# A nanobody against a bacterial HicB family antitoxin

The target was a HicB family antitoxin from a bacterial type II toxin-antitoxin system, and the binder was a nanobody. All structures here were computed, so every effect on binding is a prediction rather than a measurement.

Target sequence: MRYKYTAKYTKIPSGYMGQIIEWQEVITEGKSLRECRFLLEDALNEMILAYQQQGKTIPLNDEDIIETLSIEVA

Starting nanobody: EVQLVESGGGVVQPGGSLRLSCVASRITISDRMMAWYRQTPGNQRDWLATIMSSGYTTYADSVKGRFTVSRDNAKNTVYLQMNSLRPEDTALYYCRDKSDRYWGQGTLVTVSS

Structure prediction before any mutation:
Amino acid sequence: MRYKYTAKYTKIPSGYMGQIIEWQEVITEGKSLRECRFLLEDALNEMILAYQQQGKTIPLNDEDIIETLSIEVA
Amino acid sequence: EVQLVESGGGVVQPGGSLRLSCVASRITISDRMMAWYRQTPGNQRDWLATIMSSGYTTYADSVKGRFTVSRDNAKNTVYLQMNSLRPEDTALYYCRDKSDRYWGQGTLVTVSS
Repeated sequence: MRYKYTAKYTKIPSGYMGQIIEWQEVITEGKSLRECRFLLEDALNEMILAYQQQGKTIPLNDEDIIETLSIEVA
Repeated sequence: EVQLVESGGGVVQPGGSLRLSCVASRITISDRMMAWYRQTPGNQRDWLATIMSSGYTTYADSVKGRFTVSRDNAKNTVYLQMNSLRPEDTALYYCRDKSDRYWGQGTLVTVSS
């Protein structure tokens, strides 16, 4: 089964904080963006497996689309 | 054995404030992510706030702007300042070490008119 989630990364003094938008308690921090991403993916996978084993309802993506627009003004 | 002991709960009127404390023993919290949760009877624990080892904080939408998490590493303690309390904030409040997944015993907050 494939789950789709949205990750948000925020630069912090110690590196980066990563959080899953659809499952906000899934949070990690890392010294680099690459490290933070790996740790967040590991945390998310472990949370999914734990909820599956406990029969709990896994939070799902609402199919939101997040887009960054680049606008040049004169 | 590792212990997290919450305190500061009590009965308060709507609009009031409380400050919760979570004192850790047998672990040092300075390099750990610490979090607050709450639980009402018959429901799963709800995440409220997390404070990173760096001091960076993040909050659930339901408490953002009203609750503030902080830490005092010298006292091995995490705090939750709760302002503008509402009846729906009535719950058992738990502290958690998210790095090793230890839980506290809980402190009861009752917001009653």

Residues are numbered sequentially along each chain, not by an antibody scheme.

The starting design rested its CDR2 against the target's strands. Binder T50 lay on target I27, binder M52 spanned target M17, I27 and E29, and binder Y56 covered target I12 and M17. Binder S53 hydrogen-bonded to target E29 through both backbone and side chain, while M33 of CDR1 touched target T28.

The framework also took part: W47 leaned on target Q24, E25 and I27, and Y37 hydrogen-bonded to target E25. From CDR3, K98 reached the backbone of that same glutamate. All mutations below are in the binder.

## Design 1: T50Y, M52I, S53R, S54N

Introducing T50Y, M52I, S53R and S54N brought a steep decline in predicted binding. The nanobody could not be placed reliably, so its new contacts were unknown. Tyrosine and arginine may have been too large for sites where threonine and serine had fitted against target I27 and E29.

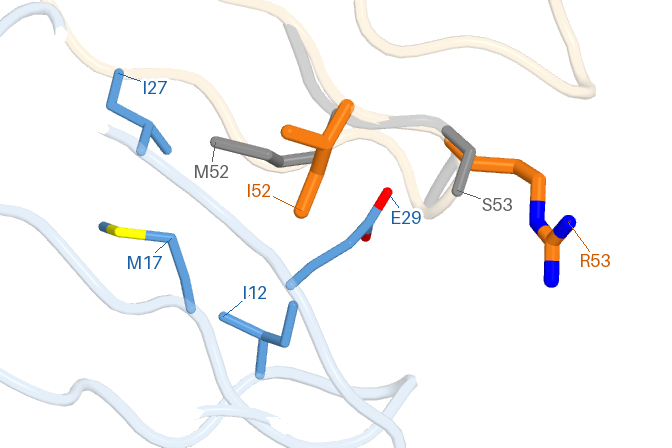
S53R and M52I overlaid on the earlier pose near target I12, M17, I27 and E29, with old side chains gray, new ones orange and target residues blue. Throughout, dashed lines are the polar contacts of just the one model drawn; the text follows the consensus of the predictions, so the two can differ.

## Design 2: Y56E, R101H

The binder was modified through Y56E and R101H, and its predicted affinity fell. E56 kept the contact with target I12 but lost M17, while H101 only grazed target E46. Binder W47 also lost target I27. A charged glutamate was plausibly a poor substitute for an aromatic ring over two nonpolar side chains.

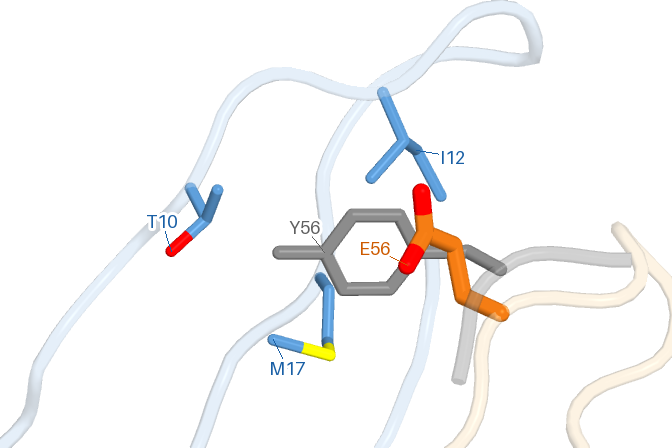
Y56E beside target T10, I12 and M17.

## Design 3: T50F, M52R, S53Y

For T50F, M52R and S53Y, the prediction was a large regression from the best design so far. No dependable binding geometry emerged. The two rings may have crowded target I27 and E29, and arginine brought a charge to where methionine had covered a partly hydrophobic surface.

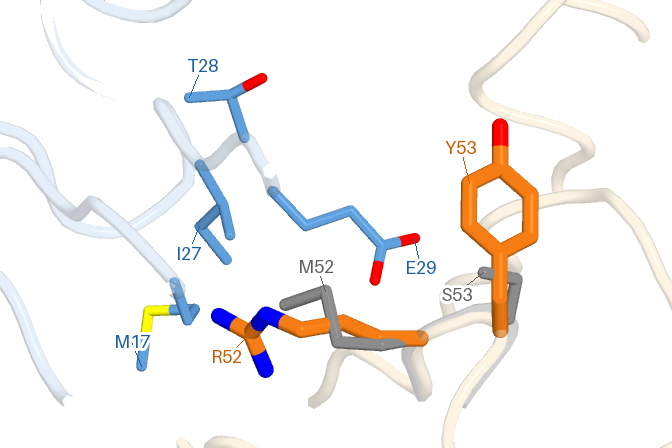
M52R and S53Y overlaid on the earlier pose, with target M17, I27, T28 and E29.

## Design 4: S54Y, Y56D, K98G

When S54Y, Y56D and K98G were applied, computed binding went down, and the pose was uncertain. The mutations removed both the ring that had covered target I12 and M17 and the lysine that had bonded to target E25, while adding bulk at a lightly touching position. Any of these could have contributed.

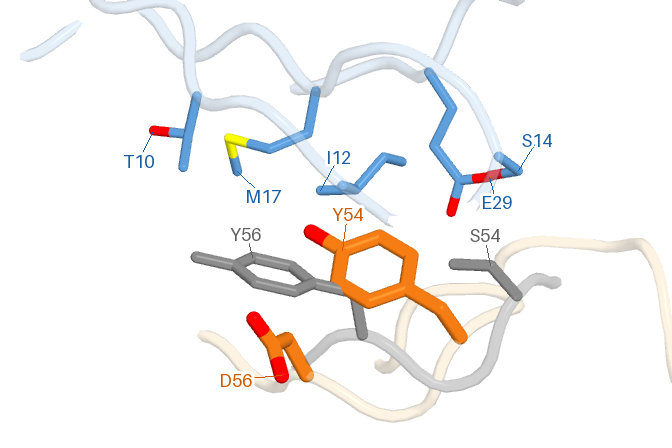
S54Y and Y56D near target I12, S14, M17 and E29.

## Design 5: T50L, T58G, R101N

Introducing T50L, T58G and R101N gave a decline in predicted binding, with no trustworthy pose to explain it. Both threonines had been near target I27, although T58 only brushed it. Enlarging one and removing the other's side chain may have spoiled the fit along that strand.

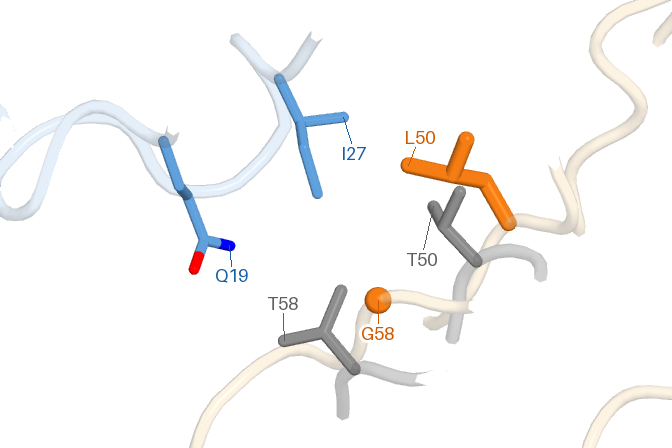
T50L and T58G beside target Q19 and I27.

## Design 6: M33K, M52R, T58L

With the binder altered by M33K, M52R and T58L, expected affinity fell sharply. The model found no convincing placement. Two methionines that had lain against the target's strands became positively charged, and nearby target E29 perhaps could not repay the cost of burying those charges.

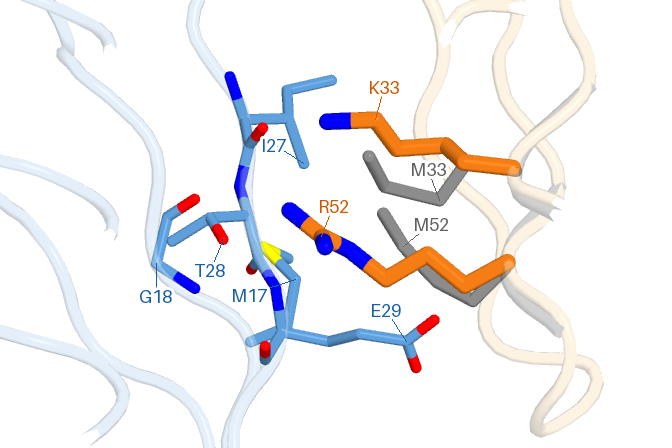
M52R and M33K overlaid on the earlier pose, with target M17, I27, T28 and E29.

## Design 7: M52L, T58Q

For M52L and T58Q, the prediction was an improvement on the best design so far. L52 retained target M17 and E29 but gave up I27. Q58 packed against target M17, Q19 and I27, where threonine had made only glancing contact. The longer side chain probably covered more of the strand surface while leucine kept position 52 hydrophobic, though their effects were not separated. Both mutations were carried forward.

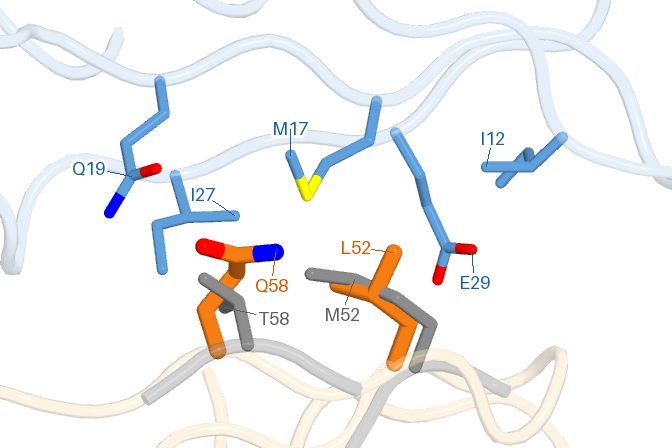
M52L and T58Q with target M17, Q19, I27 and E29.

## Design 8: L52N, Y56W, Q58Y

Once L52N, Y56W and Q58Y were applied, modelled binding dropped a long way, and the complex was poorly defined. All three positions had touched target M17. A polar asparagine and two larger aromatic groups may have been unable to share that small nonpolar patch.

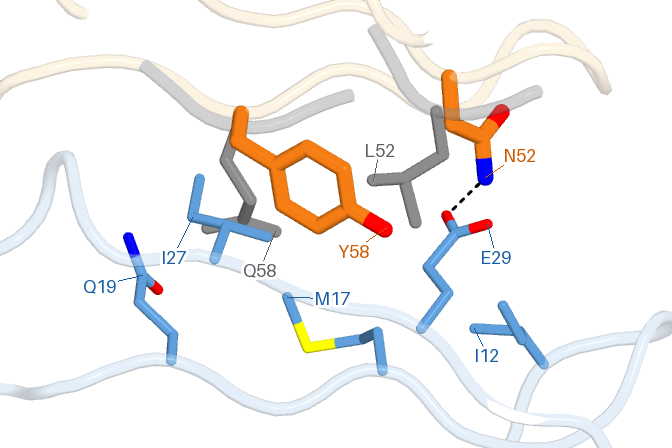
Q58Y and L52N near target M17, Q19, I27 and E29.

## Design 9: L52S, T57Q, Q58I, K98M

Introducing L52S, T57Q, Q58I and K98M produced a decline in predicted binding. S52 scarcely reached target M17 and E29, and I58 held target M17 and I27 but not Q19. Q57 made no lasting contact. M98 skimmed target E25, which lysine had already released in design 7.

Binder S54 gained a hydrogen bond to target S14, and binder R101 a salt bridge to target E46. These apparently did not make up for the lost packing.

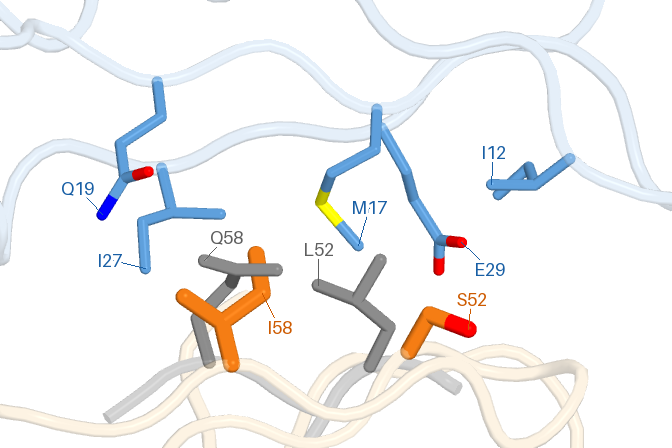
Q58I and L52S with target M17, Q19, I27 and E29.

## Design 10: S53P, Y56T, Y59W

The binder was changed through S53P, Y56T and Y59W, and its predicted affinity fell steeply. It adopted a different pose, with P53 on target M47, T56 on target E46 and W59 without a stable partner. Proline has neither a backbone NH nor a hydroxyl, so losing the hydrogen bonds to target E29 may have helped dislodge the loop.

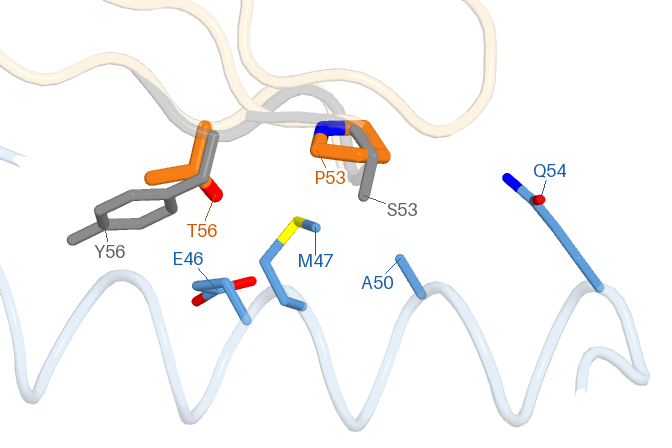
S53P and Y56T with the earlier binder superimposed, beside target E46, M47, A50 and Q54.

## Design 11: L52S, Q58I, K98M, S99I

L52S, Q58I, K98M and S99I registered as a predicted regression from the best design so far. I58 preserved all of glutamine's partners, M98 brushed target E25, and I99 found no steady contact. The polar contacts to target S14 and E46 appeared again. The clearest loss shared with design 9 was at position 52, suggesting that serine was too small to replace leucine against target M17 and E29.

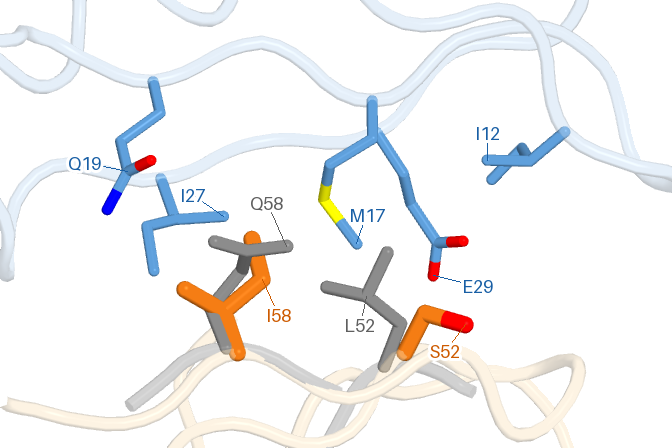
Q58I and L52S beside target I12, M17, Q19, I27 and E29.

## Design 12: S53T, K98M, R101K

When S53T, K98M and R101K were applied, predicted binding went up. T53 kept both hydrogen bonds to target E29 and also packed against it. M98 only grazed target E25, and K101 had no steady partner. Threonine's extra methyl group, which adds surface without sacrificing the hydroxyl, offered a likely explanation, but it was not tested alone. All three mutations were kept.

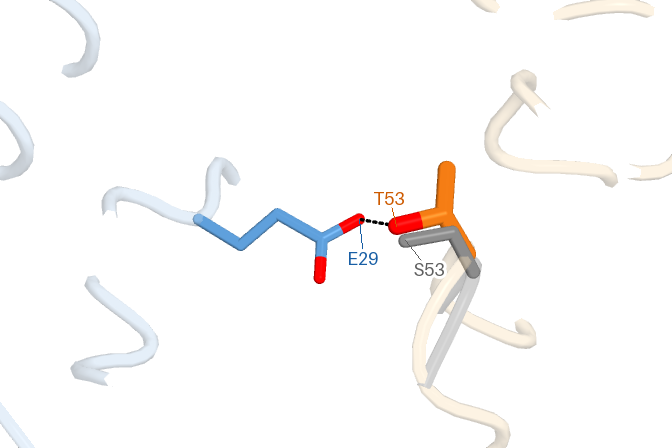
S53T beside target E29.

## Design 13: L52E, Y56R

Introducing L52E and Y56R led to a large decline in computed binding and left no reliable pose. Both residues had covered target M17, and both were now charged. Glutamate at position 52 may also have been repelled by target E29.

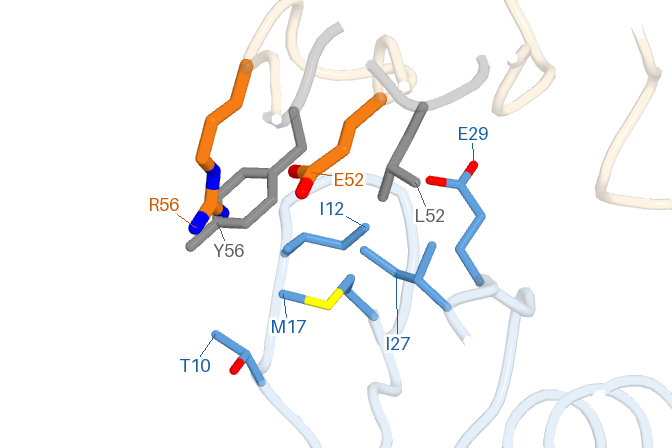
L52E and Y56R near target I12, M17, I27 and E29.

## Design 14: T28R, I29L, Q58I

The binder was modified through T28R, I29L and Q58I, and its predicted affinity held about steady. Neither CDR1 position engaged the target. I58 lay on target M17 and I27, just as glutamine had in design 12. Contacts from binder Q44 to target K56 and from binder Y56 to target M17 disappeared with little apparent cost. The mutations were not adopted.

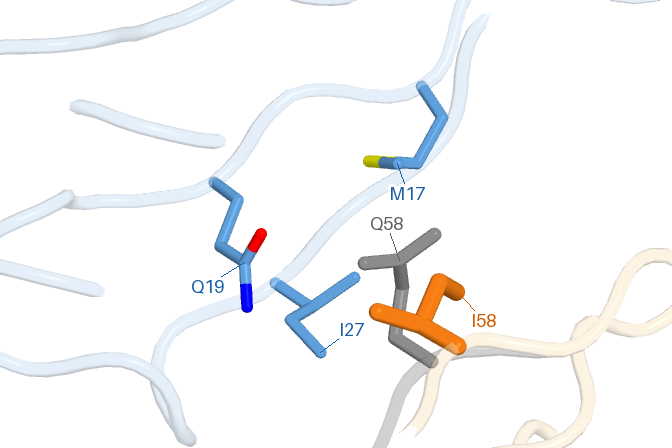
Q58I with target M17, Q19 and I27.

## Design 15: L52S, T53S, Q58I, K101R

For L52S, T53S, Q58I and K101R, the prediction was a severe regression from the best design so far. S52 hardly met target M17 and E29, and S53 kept its hydrogen bonds to E29 but lost the packing. Position 58 retained its partners.

R101 formed a salt bridge with target E46, binder S54 bonded to target S14, and binder M33 reached target M17 and E29. Shrinking positions 52 and 53 together seems to have outweighed all these gains.

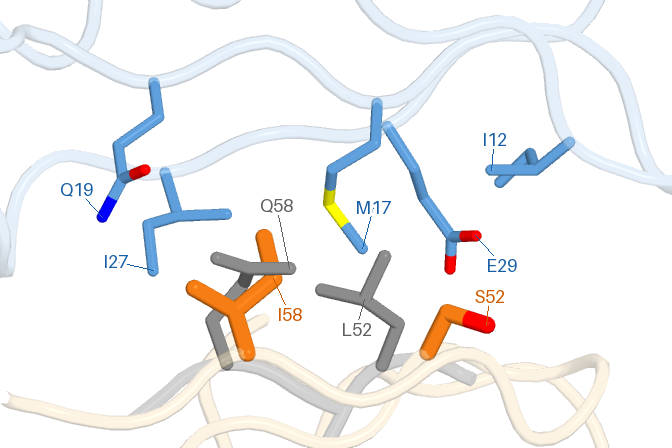
Q58I and L52S near target M17, Q19, I27 and E29.

## Design 16: T28R, Q58I

When only T28R and Q58I were applied, modelled binding stayed essentially flat. Binder R28 made no lasting contact, and I58 covered the same target residues as glutamine, M17 and I27. Either side chain appeared able to supply that packing. Design 12 remained the best design so far.

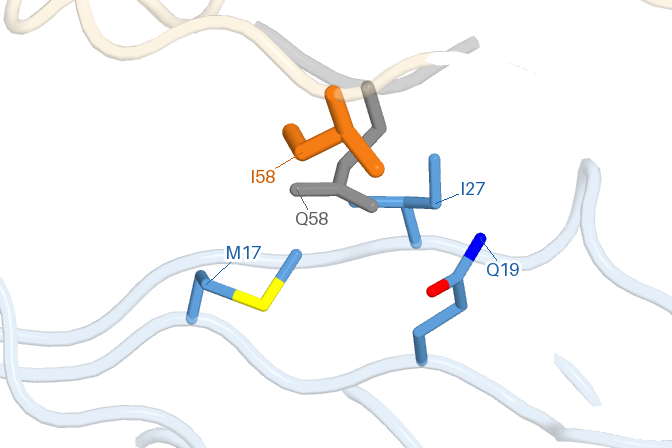
Q58I beside target M17, Q19 and I27.

## Design 17: T50N, T53R, Y56W

Introducing T50N, T53R and Y56W caused a sharp decline in predicted binding, and the nanobody's placement became uncertain. Although arginine could in principle pair with target E29, it probably could not reproduce threonine's short-range hydrogen bonds. The other mutations may have disturbed packing on target I27, I12 and M17.

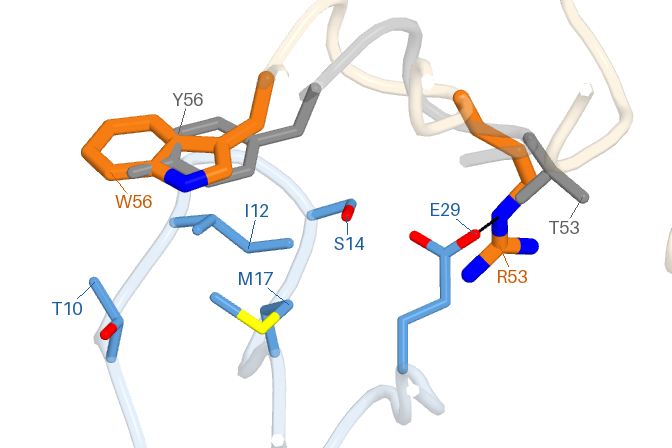
Y56W and T53R near target I12, S14, M17 and E29.

## Design 18: T28R, R32K, S54G, Q58I

With the binder altered by T28R, R32K, S54G and Q58I, predicted affinity rose. R28 and K32 had no steady target contacts, and I58 stayed on target M17 and I27. G54 brushed only target E29, whereas serine had also skimmed I12 and S14. Binder M33 gained packing on target E29.

Since T28R and Q58I had been neutral in design 16, the gain pointed to R32K, S54G or both. Glycine may have let CDR2 settle more comfortably, but the contacts did not establish this. All four mutations were kept.

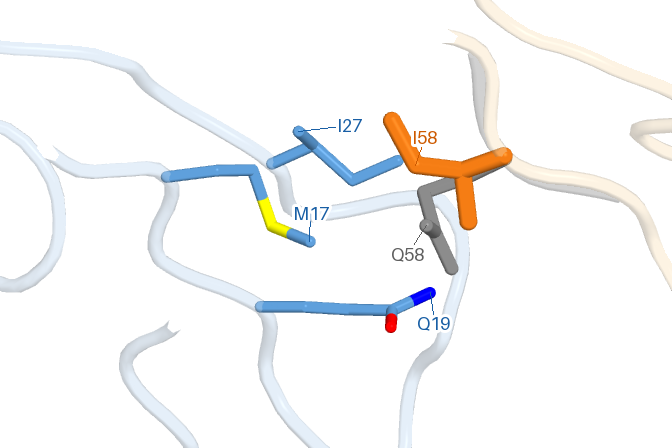
Q58I alongside target M17, Q19 and I27.

## The resulting nanobody

Design 18 was the best overall, with predicted binding far better than at the start and an interface modelled with moderate confidence. It carried T28R, R32K, M52L, S53T, S54G, T58I, K98M and R101K.

Final sequence: EVQLVESGGGVVQPGGSLRLSCVASRIRISDKMMAWYRQTPGNQRDWLATILTGGYTIYADSVKGRFTVSRDNAKNTVYLQMNSLRPEDTALYYCRDMSDKYWGQGTLVTVSS

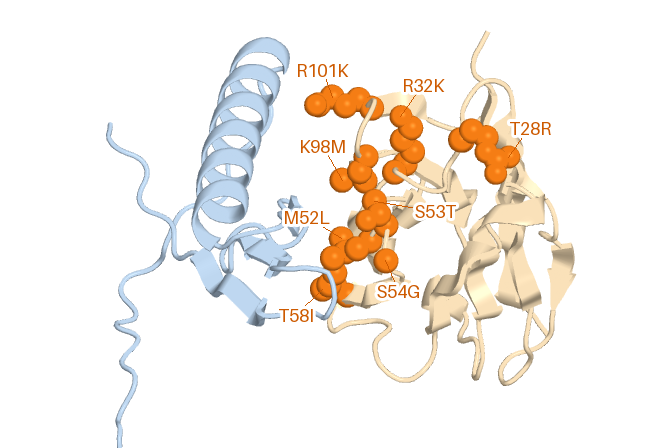
The whole final complex, with the target pale blue, the binder pale orange and side chains that differ from the start as orange spheres.

## What this target wants from a binder

The predictions favored a CDR2 that covered the nonpolar patch of target I12, M17 and I27 while hydrogen-bonding to target E29. On the binder, that meant a compact threonine at 50, a medium-sized hydrophobic residue such as leucine at 52, a small hydroxyl-bearing residue at 53 (threonine in the best designs) and tyrosine at 56. Position 58 accepted glutamine or isoleucine, and glycine was compatible with 54.

Around this core, binder M33 lay on target I27, T28 and E29, while framework Y37 and W47 held the region around target E25. Binder Q44 touched target K56, and binder K101 formed a salt bridge with target E46 in the final model.

The predictions disfavored designs with serine, asparagine or a charge at 52, bulky residues at 50 or 53, proline at 53, or any tested replacement for Y56, although these mutations always came in combination with others. Added polar contacts to target S14 and E46 did not rescue designs that had given up packing at the center.